Mutations in a minibinder against a Desulfobulbales phosphohistidine phosphatase

Target phosphohistidine phosphatase: MRRLYLIRHAKSSWAEAGLDDFDRPLNHRGKADAPFMGRRLSGHGVRPDLIVASPAKRARKTARIIAEALGFAEKSIHLDSALYMAEVPALLETIAGVPDSTEELALVGHNYGITDLAEWLTGRSIGNIPTCGAVGIEFDCRSWSELKEGSGRLLFFDYPKKHSGRE

Starting minibinder, 73 residues: MKLTKRERRRQRRALMRRNRKRIKANYELLQRKLDEAKQAGEEPDIDEIEDILDNLNFAIQRLLKLMEEDAKD

Co-folded model of the target and the binder:
Amino acid sequence: MRRLYLIRHAKSSWAEAGLDDFDRPLNHRGKADAPFMGRRLSGHGVRPDLIVASPAKRARKTARIIAEALGFAEKSIHLDSALYMAEVPALLETIAGVPDSTEELALVGHNYGITDLAEWLTGRSIGNIPTCGAVGIEFDCRSWSELKEGSGRLLFFDYPKKHSGRE
Amino acid sequence: MKLTKRERRRQRRALMRRNRKRIKANYELLQRKLDEAKQAGEEPDIDEIEDILDNLNFAIQRLLKLMEEDAKD
Repeated sequence: MRRLYLIRHAKSSWAEAGLDDFDRPLNHRGKADAPFMGRRLSGHGVRPDLIVASPAKRARKTARIIAEALGFAEKSIHLDSALYMAEVPALLETIAGVPDSTEELALVGHNYGITDLAEWLTGRSIGNIPTCGAVGIEFDCRSWSELKEGSGRLLFFDYPKKHSGRE
Repeated sequence: MKLTKRERRRQRRALMRRNRKRIKANYELLQRKLDEAKQAGEEPDIDEIEDILDNLNFAIQRLLKLMEEDAKD
């Protein structure tokens, strides 16, 4: 069994005009949501062997905060520029390159690529993964290069606002 | 396996169409959320608006990049 976790970066700041999109930081809400979701993922039993993140500032920071909550060493996070602005084909190509010794893989990236990938892999309608939202998917596969449409079983879909005002 | 040049172009243009649809859908969703808040006499949900804007911004950036790549082909 292999597990894939698709994580959208946390909420980013629009405060600074003139920043390149790549360099936009997390806003205050995003900095609160990321450790919260790190605890939620820990509660779902998420224990990644490998974390691959977009190098965009907001995704990189989200990955670091979540890694800390999961006990994953920050310096072991792999940054892959192919994940920035990635759509399904590029995401699948990145996943196919992951060593087969990896049992639990987390990707930290951007919409709409991660929403589309989650829907393609599970055959389930998700619509939109909100910022800092996460989808867990399980596969009975021999290799990361063999993921197919509809081959994944949805384990969870969780996000910060699901819990606001109700806890 | 690697895609042929024709297959890459076809995939690229499919992604362009998908991003155009997403731009339109997010714009319409934004208008609907603003109208709903106005009708209810309430402030719009800022978290929801910002999420729509982030999705819209990325779809626009992806479409522009894909168009640039398509012009080079």

The site on the target is built largely from loops. It includes a basic group (Arg8, Lys11, Arg24, Arg29 and Lys161), the acidic Asp21, Glu87 and Asp116, and packing surfaces at Trp14, Met85, Pro89 and Tyr112. The binder's first helix lies against target Glu87, Pro89, Tyr112 and Asp116, while its second runs from the basic group toward target Met85. All structures and effects on binding are computed rather than measured, with each outcome reflecting how a structure prediction model judges the interface.

Each variant is made from and compared with the current lead, initially the starting design.

1. Arg22Tyr, in the first helix, gives a better predicted binder. The arginine rests against target Tyr112 and forms a salt bridge with target Asp116. The tyrosine packs against both and hydrogen-bonds to Asp116, while binder Arg18 gains packing with that aspartate and binder Phe58 with target Tyr84. The ring plausibly adds contact surface while preserving a polar link to the carboxylate. This variant becomes the current lead.

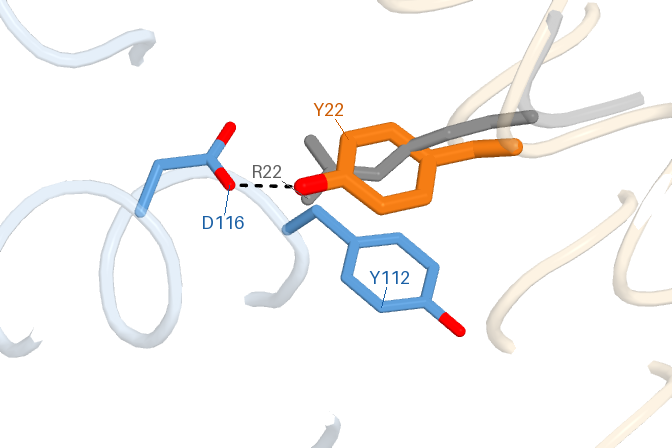
Arg22Tyr beside target Tyr112 and Asp116, with the old side chain gray, the new one orange and target residues blue. Each close-up shows one of several predicted models, with close polar atoms joined by dashes; a bond that most other predictions lack is treated as absent in the text.

2. With Leu66His, late in the second helix, the design is a better predicted binder. Leucine has no consistent partner on the target, whereas histidine hydrogen-bonds to target Glu87. Binder Arg62 gives up its salt bridge to that glutamate, but recruiting an unused position appears to outweigh the loss. His66 joins Tyr22 in the current lead.

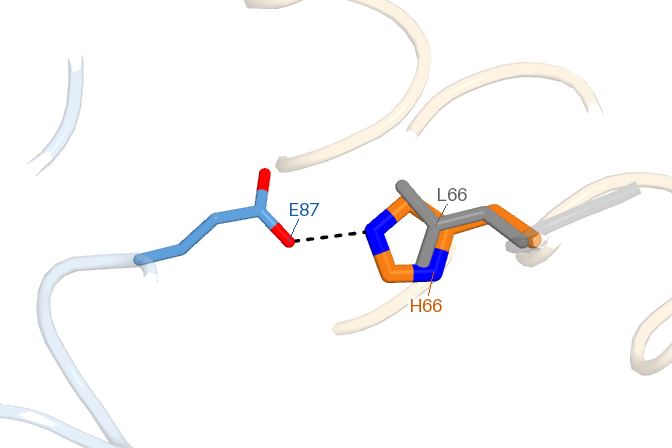
Leu66His beside target Glu87.

3. Leu15His, in the first helix, makes a poorer predicted binder. Both side chains lie against target Glu87 and Pro89, so the contacts do not explain the difference. A polar ring may simply suit the nonpolar proline less well than leucine does. Leu15 stays.

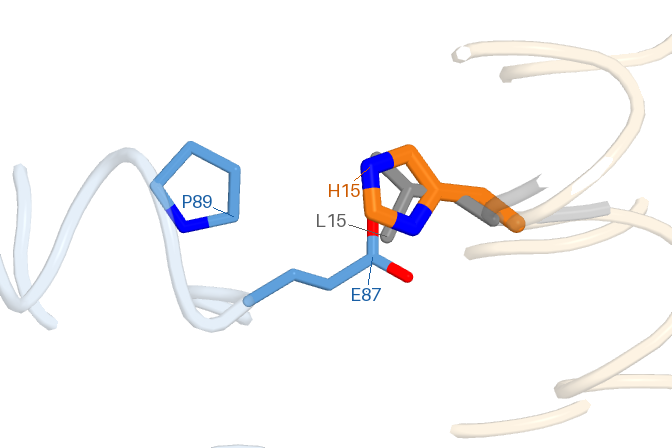
Leu15His with target Glu87 and Pro89.

4. The Leu15Arg variant is a poorer predicted binder. Arginine adds a salt bridge to target Glu87 but leaves target Pro89, as does binder Gln11. Farther away, binder Asp51 trades target Arg8 for Lys11 and Thr131, and binder Asp47 loses a backbone hydrogen bond with target Lys11. The new charge pair apparently does not repay these changes, and the mutation is dropped.

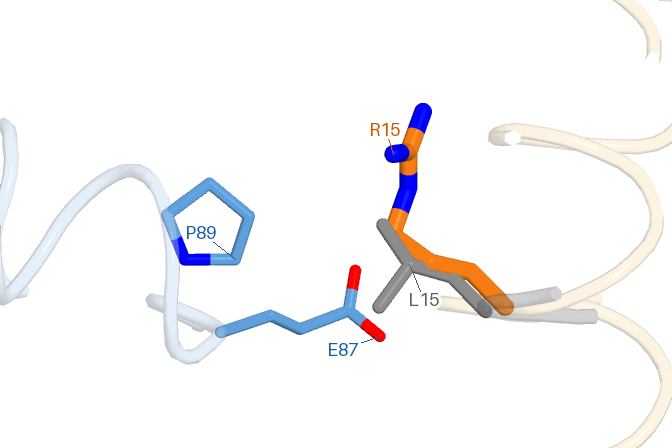
Leu15Arg with target Glu87 and Pro89.

5. Arg18Ala and Asn55Glu, one in each helix, together yield a far poorer predicted binder, which adopts a different pose. Alanine gives up the salt bridge to target Asp116 and only grazes target Met85 and Glu87. Glutamate pairs with target Arg8, replacing the asparagine's hydrogen bonds to target Arg8, Asn111 and Tyr112. Either loss could unseat the binder, and neither mutation is kept.

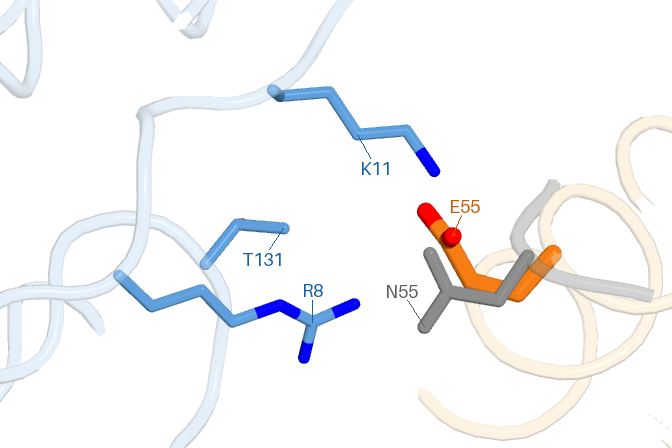
Asn55Glu near target Arg8, Lys11 and Thr131, with the old binder laid onto the new pose.

6. Combining Leu15Phe with Asp45Asn produces a far poorer predicted binder. In the current lead, Leu15 sits against target Glu87 and Pro89, and Asp45, in the loop before the second helix, forms a salt bridge with target Lys161. The variant cannot be placed reliably on the target, so this pair alone does not show whether added bulk or lost charge is responsible. The current lead stands.

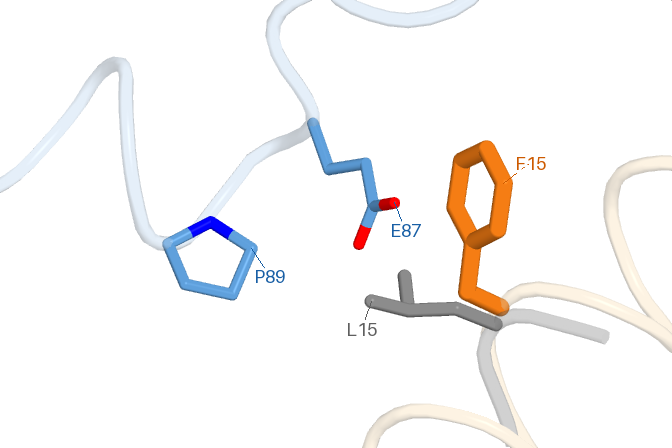
Leu15Phe with target Glu87 and Pro89.

7. Leu15Asn with Arg18Tyr, on neighboring turns of the first helix, is a far poorer predicted binder. No dependable pose emerges. The mutations remove both the nonpolar side chain beside target Pro89 and the positive charge paired with target Asp116. Either may matter, but their effects cannot be separated, and both are discarded.

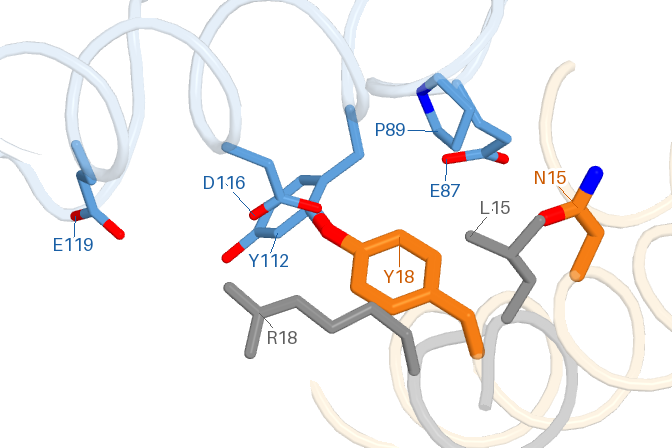
Arg18Tyr and Leu15Asn with target Glu87, Pro89, Tyr112, Asp116 and Glu119.

8. Gln61Ile, in the second helix, leaves predicted binding about the same. Isoleucine rests on target Met85 just as glutamine does. Next to it, binder Arg62 regains its salt bridge to target Glu87 and loses a hydrogen bond to the backbone of target Ala86. A more hydrophobic neighbor for the methionine brings no evident benefit, so Gln61 remains.

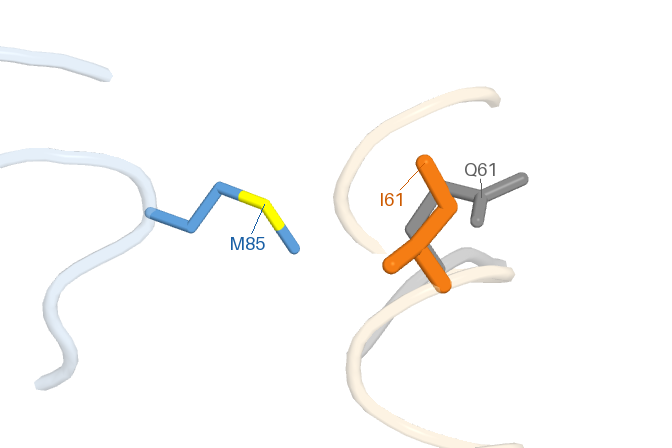
Gln61Ile beside target Met85.

9. Arg62Glu, in the second helix, results in a far poorer predicted binder. The arginine hydrogen-bonds to the target backbone at Met85, Ala86 and Asn111 and lies along target Met85 and Glu87. The variant's placement is uncertain, but a glutamate side chain cannot donate such bonds and would probably be repelled by Glu87. Arg62 is retained.

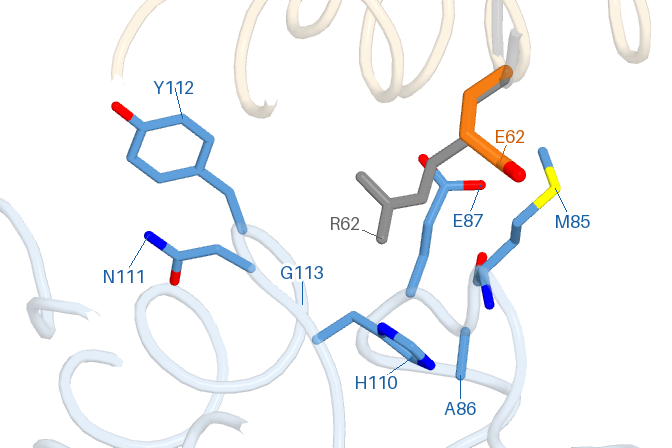
Arg62Glu laid onto the earlier design's pose, with target Met85 to Glu87 and His110 to Gly113.

10. With Phe58His, in the middle of the second helix, the design is a comparable predicted binder. Phenylalanine packs against target Tyr84, Met85 and His110. Histidine loses Tyr84 but adds hydrogen bonds to the target's Arg58, His110 and Asn111 backbone, while binder Arg62 loses its bonds to target Ala86 and Asn111. Gains and losses seem to cancel, and the mutation is not adopted.

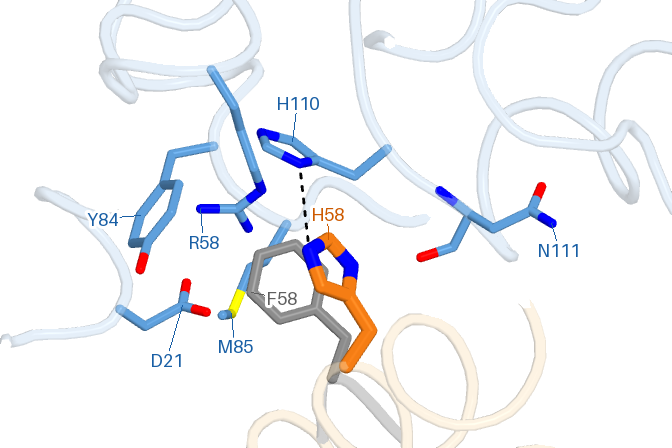
Binder mutation Phe58His among target Asp21, Arg58, Tyr84, Met85, His110 and Asn111.

11. Tyr22Ser plus Arg62His gives a far poorer predicted binder. Serine still touches target Tyr112 but no longer reaches target Asp116. Histidine preserves the contacts with target Met85 and Glu87 but not the backbone hydrogen bonds to target Ala86 and Asn111. Shorter reach at either position could account for the result, and the pair is set aside.

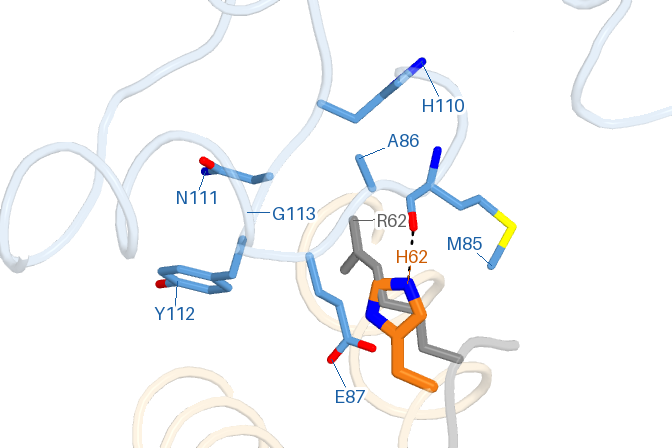
Arg62His with target Met85 to Glu87 and His110 to Gly113.

12. The Arg62Tyr variant is a far poorer predicted binder, with no trustworthy pose from which to read contacts. Tyrosine is large and can donate a hydrogen bond, but it is rigid and uncharged. The target surface around Met85, Glu87 and Asn111 seems to prefer the flexible, positive arginine, which stays in the current lead.

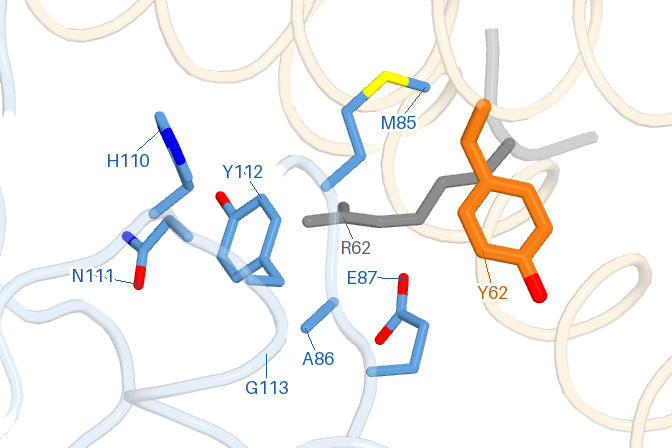
Arg62Tyr with target Met85 to Glu87 and His110 to Gly113.

13. Asp45Asn on its own makes neither a better nor a poorer predicted binder. The salt bridge to target Lys161 disappears, and asparagine finds no lasting partner. Elsewhere, binder Glu50 gains a backbone hydrogen bond with target Trp14, and binder Asn55 loses its bond to target Asn111. The loop salt bridge thus looks dispensable, which points to Leu15Phe as the likelier cause in variant 6. The current lead keeps Asp45.

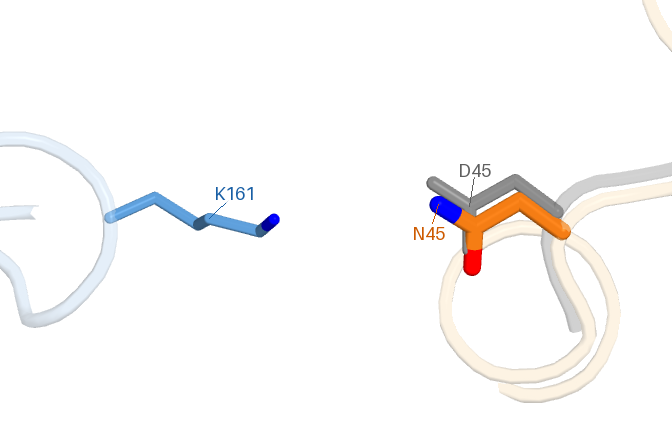
Asp45Asn beside target Lys161.

14. Asn55Gln and His66Leu, both in the second helix, make a far poorer predicted binder. Glutamine holds the hydrogen bonds to target Asn111 and Tyr112 but merely packs against target Arg8. Leucine only brushes target Glu87, and binder Asn57 loses its bond to target Asp21. Undoing the gain of variant 2 probably contributes, while the share due to Gln55 is unknown. Neither mutation is carried forward.

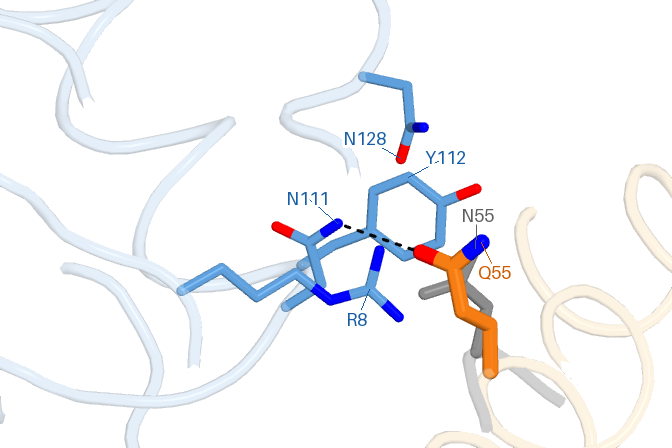
Asn55Gln with target Arg8, Asn111, Tyr112 and Asn128.

15. Pairing Asn26His, in the first helix, with Arg62Ser yields a far poorer predicted binder. Histidine loses the asparagine's hydrogen bond to target Tyr112 and makes no regular contact in its place. Of the arginine's contacts, serine retains only the bond to the backbone of target Met85. Binder Asn55 also loses its bond to target Tyr112. The result fits the other replacements of Arg62, although His26 may contribute, and the current lead is unchanged.

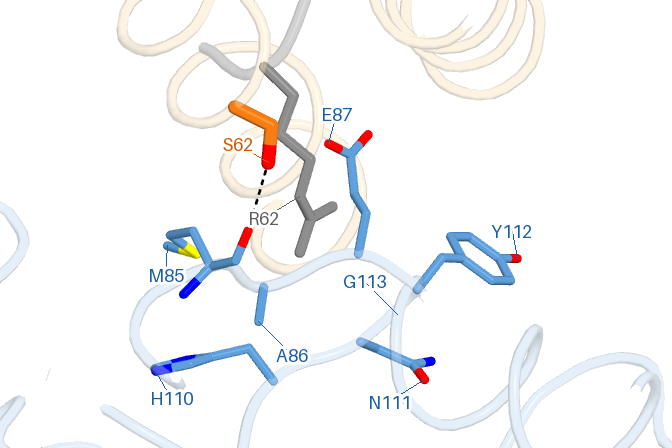
Arg62Ser with target Met85 to Glu87 and His110 to Gly113.

16. Asn55His with Phe58Tyr, on neighboring turns of the second helix, is a better predicted binder. Histidine keeps the hydrogen bonds to target Asn111 and Tyr112 and exchanges target Arg8 for Asn128. The ring at position 58 stays on target Met85 and shifts from target Tyr84 and His110 to Asn111 and Tyr112. It also bonds to the target backbone at Ala86 and Gly113, presumably through its new hydroxyl. Binder Glu50 gains a salt bridge to target Lys11, and binder Asp54 a hydrogen bond to target Trp14. These additions appear to outweigh the loss of binder Arg62's bonds to the target backbone and of binder Gln61's packing. Neither mutation can be credited alone, and both enter the current lead.

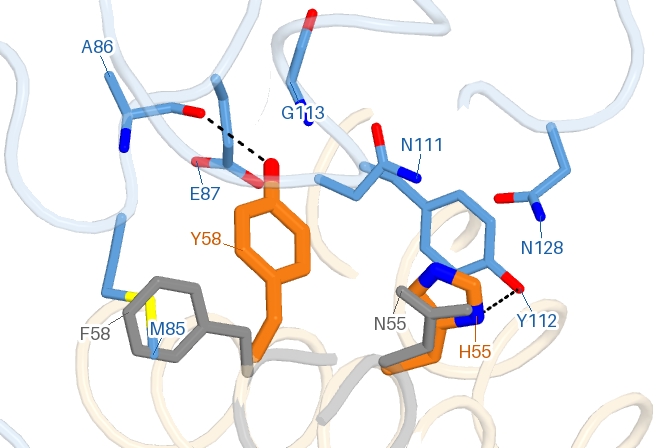
Phe58Tyr and Asn55His with target Met85 to Glu87, Asn111 to Gly113, and Asn128.

17. Glu50Arg, early in the second helix, produces a far poorer predicted binder. The glutamate lies against target Lys11 and Trp14 and forms a salt bridge with the lysine. The variant has no reliable pose, but repulsion between arginine and the target's basic group is a reasonable explanation. Glu50 is kept.

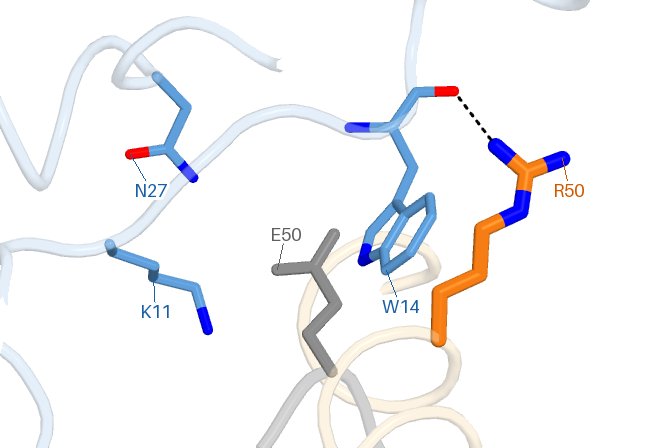
Glu50Arg with target Lys11, Trp14 and Asn27.

The best design overall is variant 16, which carries Arg22Tyr, Asn55His, Phe58Tyr and Leu66His. It is a far better predicted binder than the starting design, and its interface is modelled with confidence.

Final sequence: MKLTKRERRRQRRALMRRNRKYIKANYELLQRKLDEAKQAGEEPDIDEIEDILDHLNYAIQRLLKHMEEDAKD

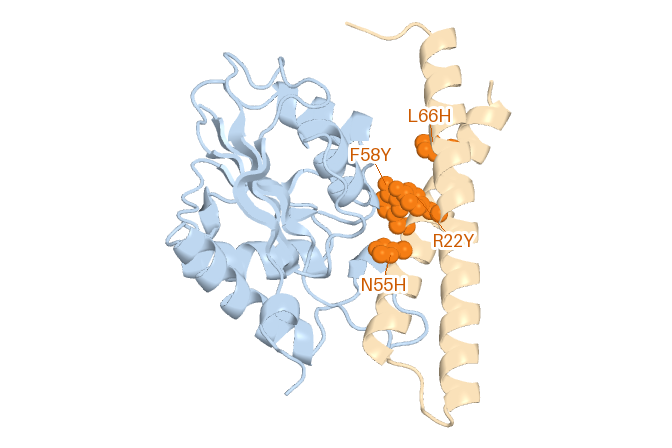
The whole final complex, with the target pale blue, the binder pale orange and side chains that differ from the start as orange spheres.

Against this target, the predictions favor acidic side chains early in the second helix. Binder Asp47, Glu50, Asp51 and Asp54 pair with the target's basic group, although only Glu50 is probed by mutation. At the center, they favor rings that both pack and hydrogen-bond: binder Tyr22 against target Tyr112 and Asp116, and the binder's His55 and Tyr58 together around target Asn111 and Tyr112. Near target Glu87, they favor a long, positive side chain at binder position 62 and a hydrogen-bonding histidine at 66. Beside target Pro89, the aliphatic binder Leu15 fares better than histidine or arginine, and probably phenylalanine.

The predictions disfavor replacing binder Arg62 or Leu15 and reversing the charge of binder Glu50. Changes to binder Arg18 or Asn26, and glutamate or glutamine at position 55, also call for caution, though that evidence comes only from paired mutations. Binder positions 45 and 61 tolerate the substitutions tried, with no predicted gain.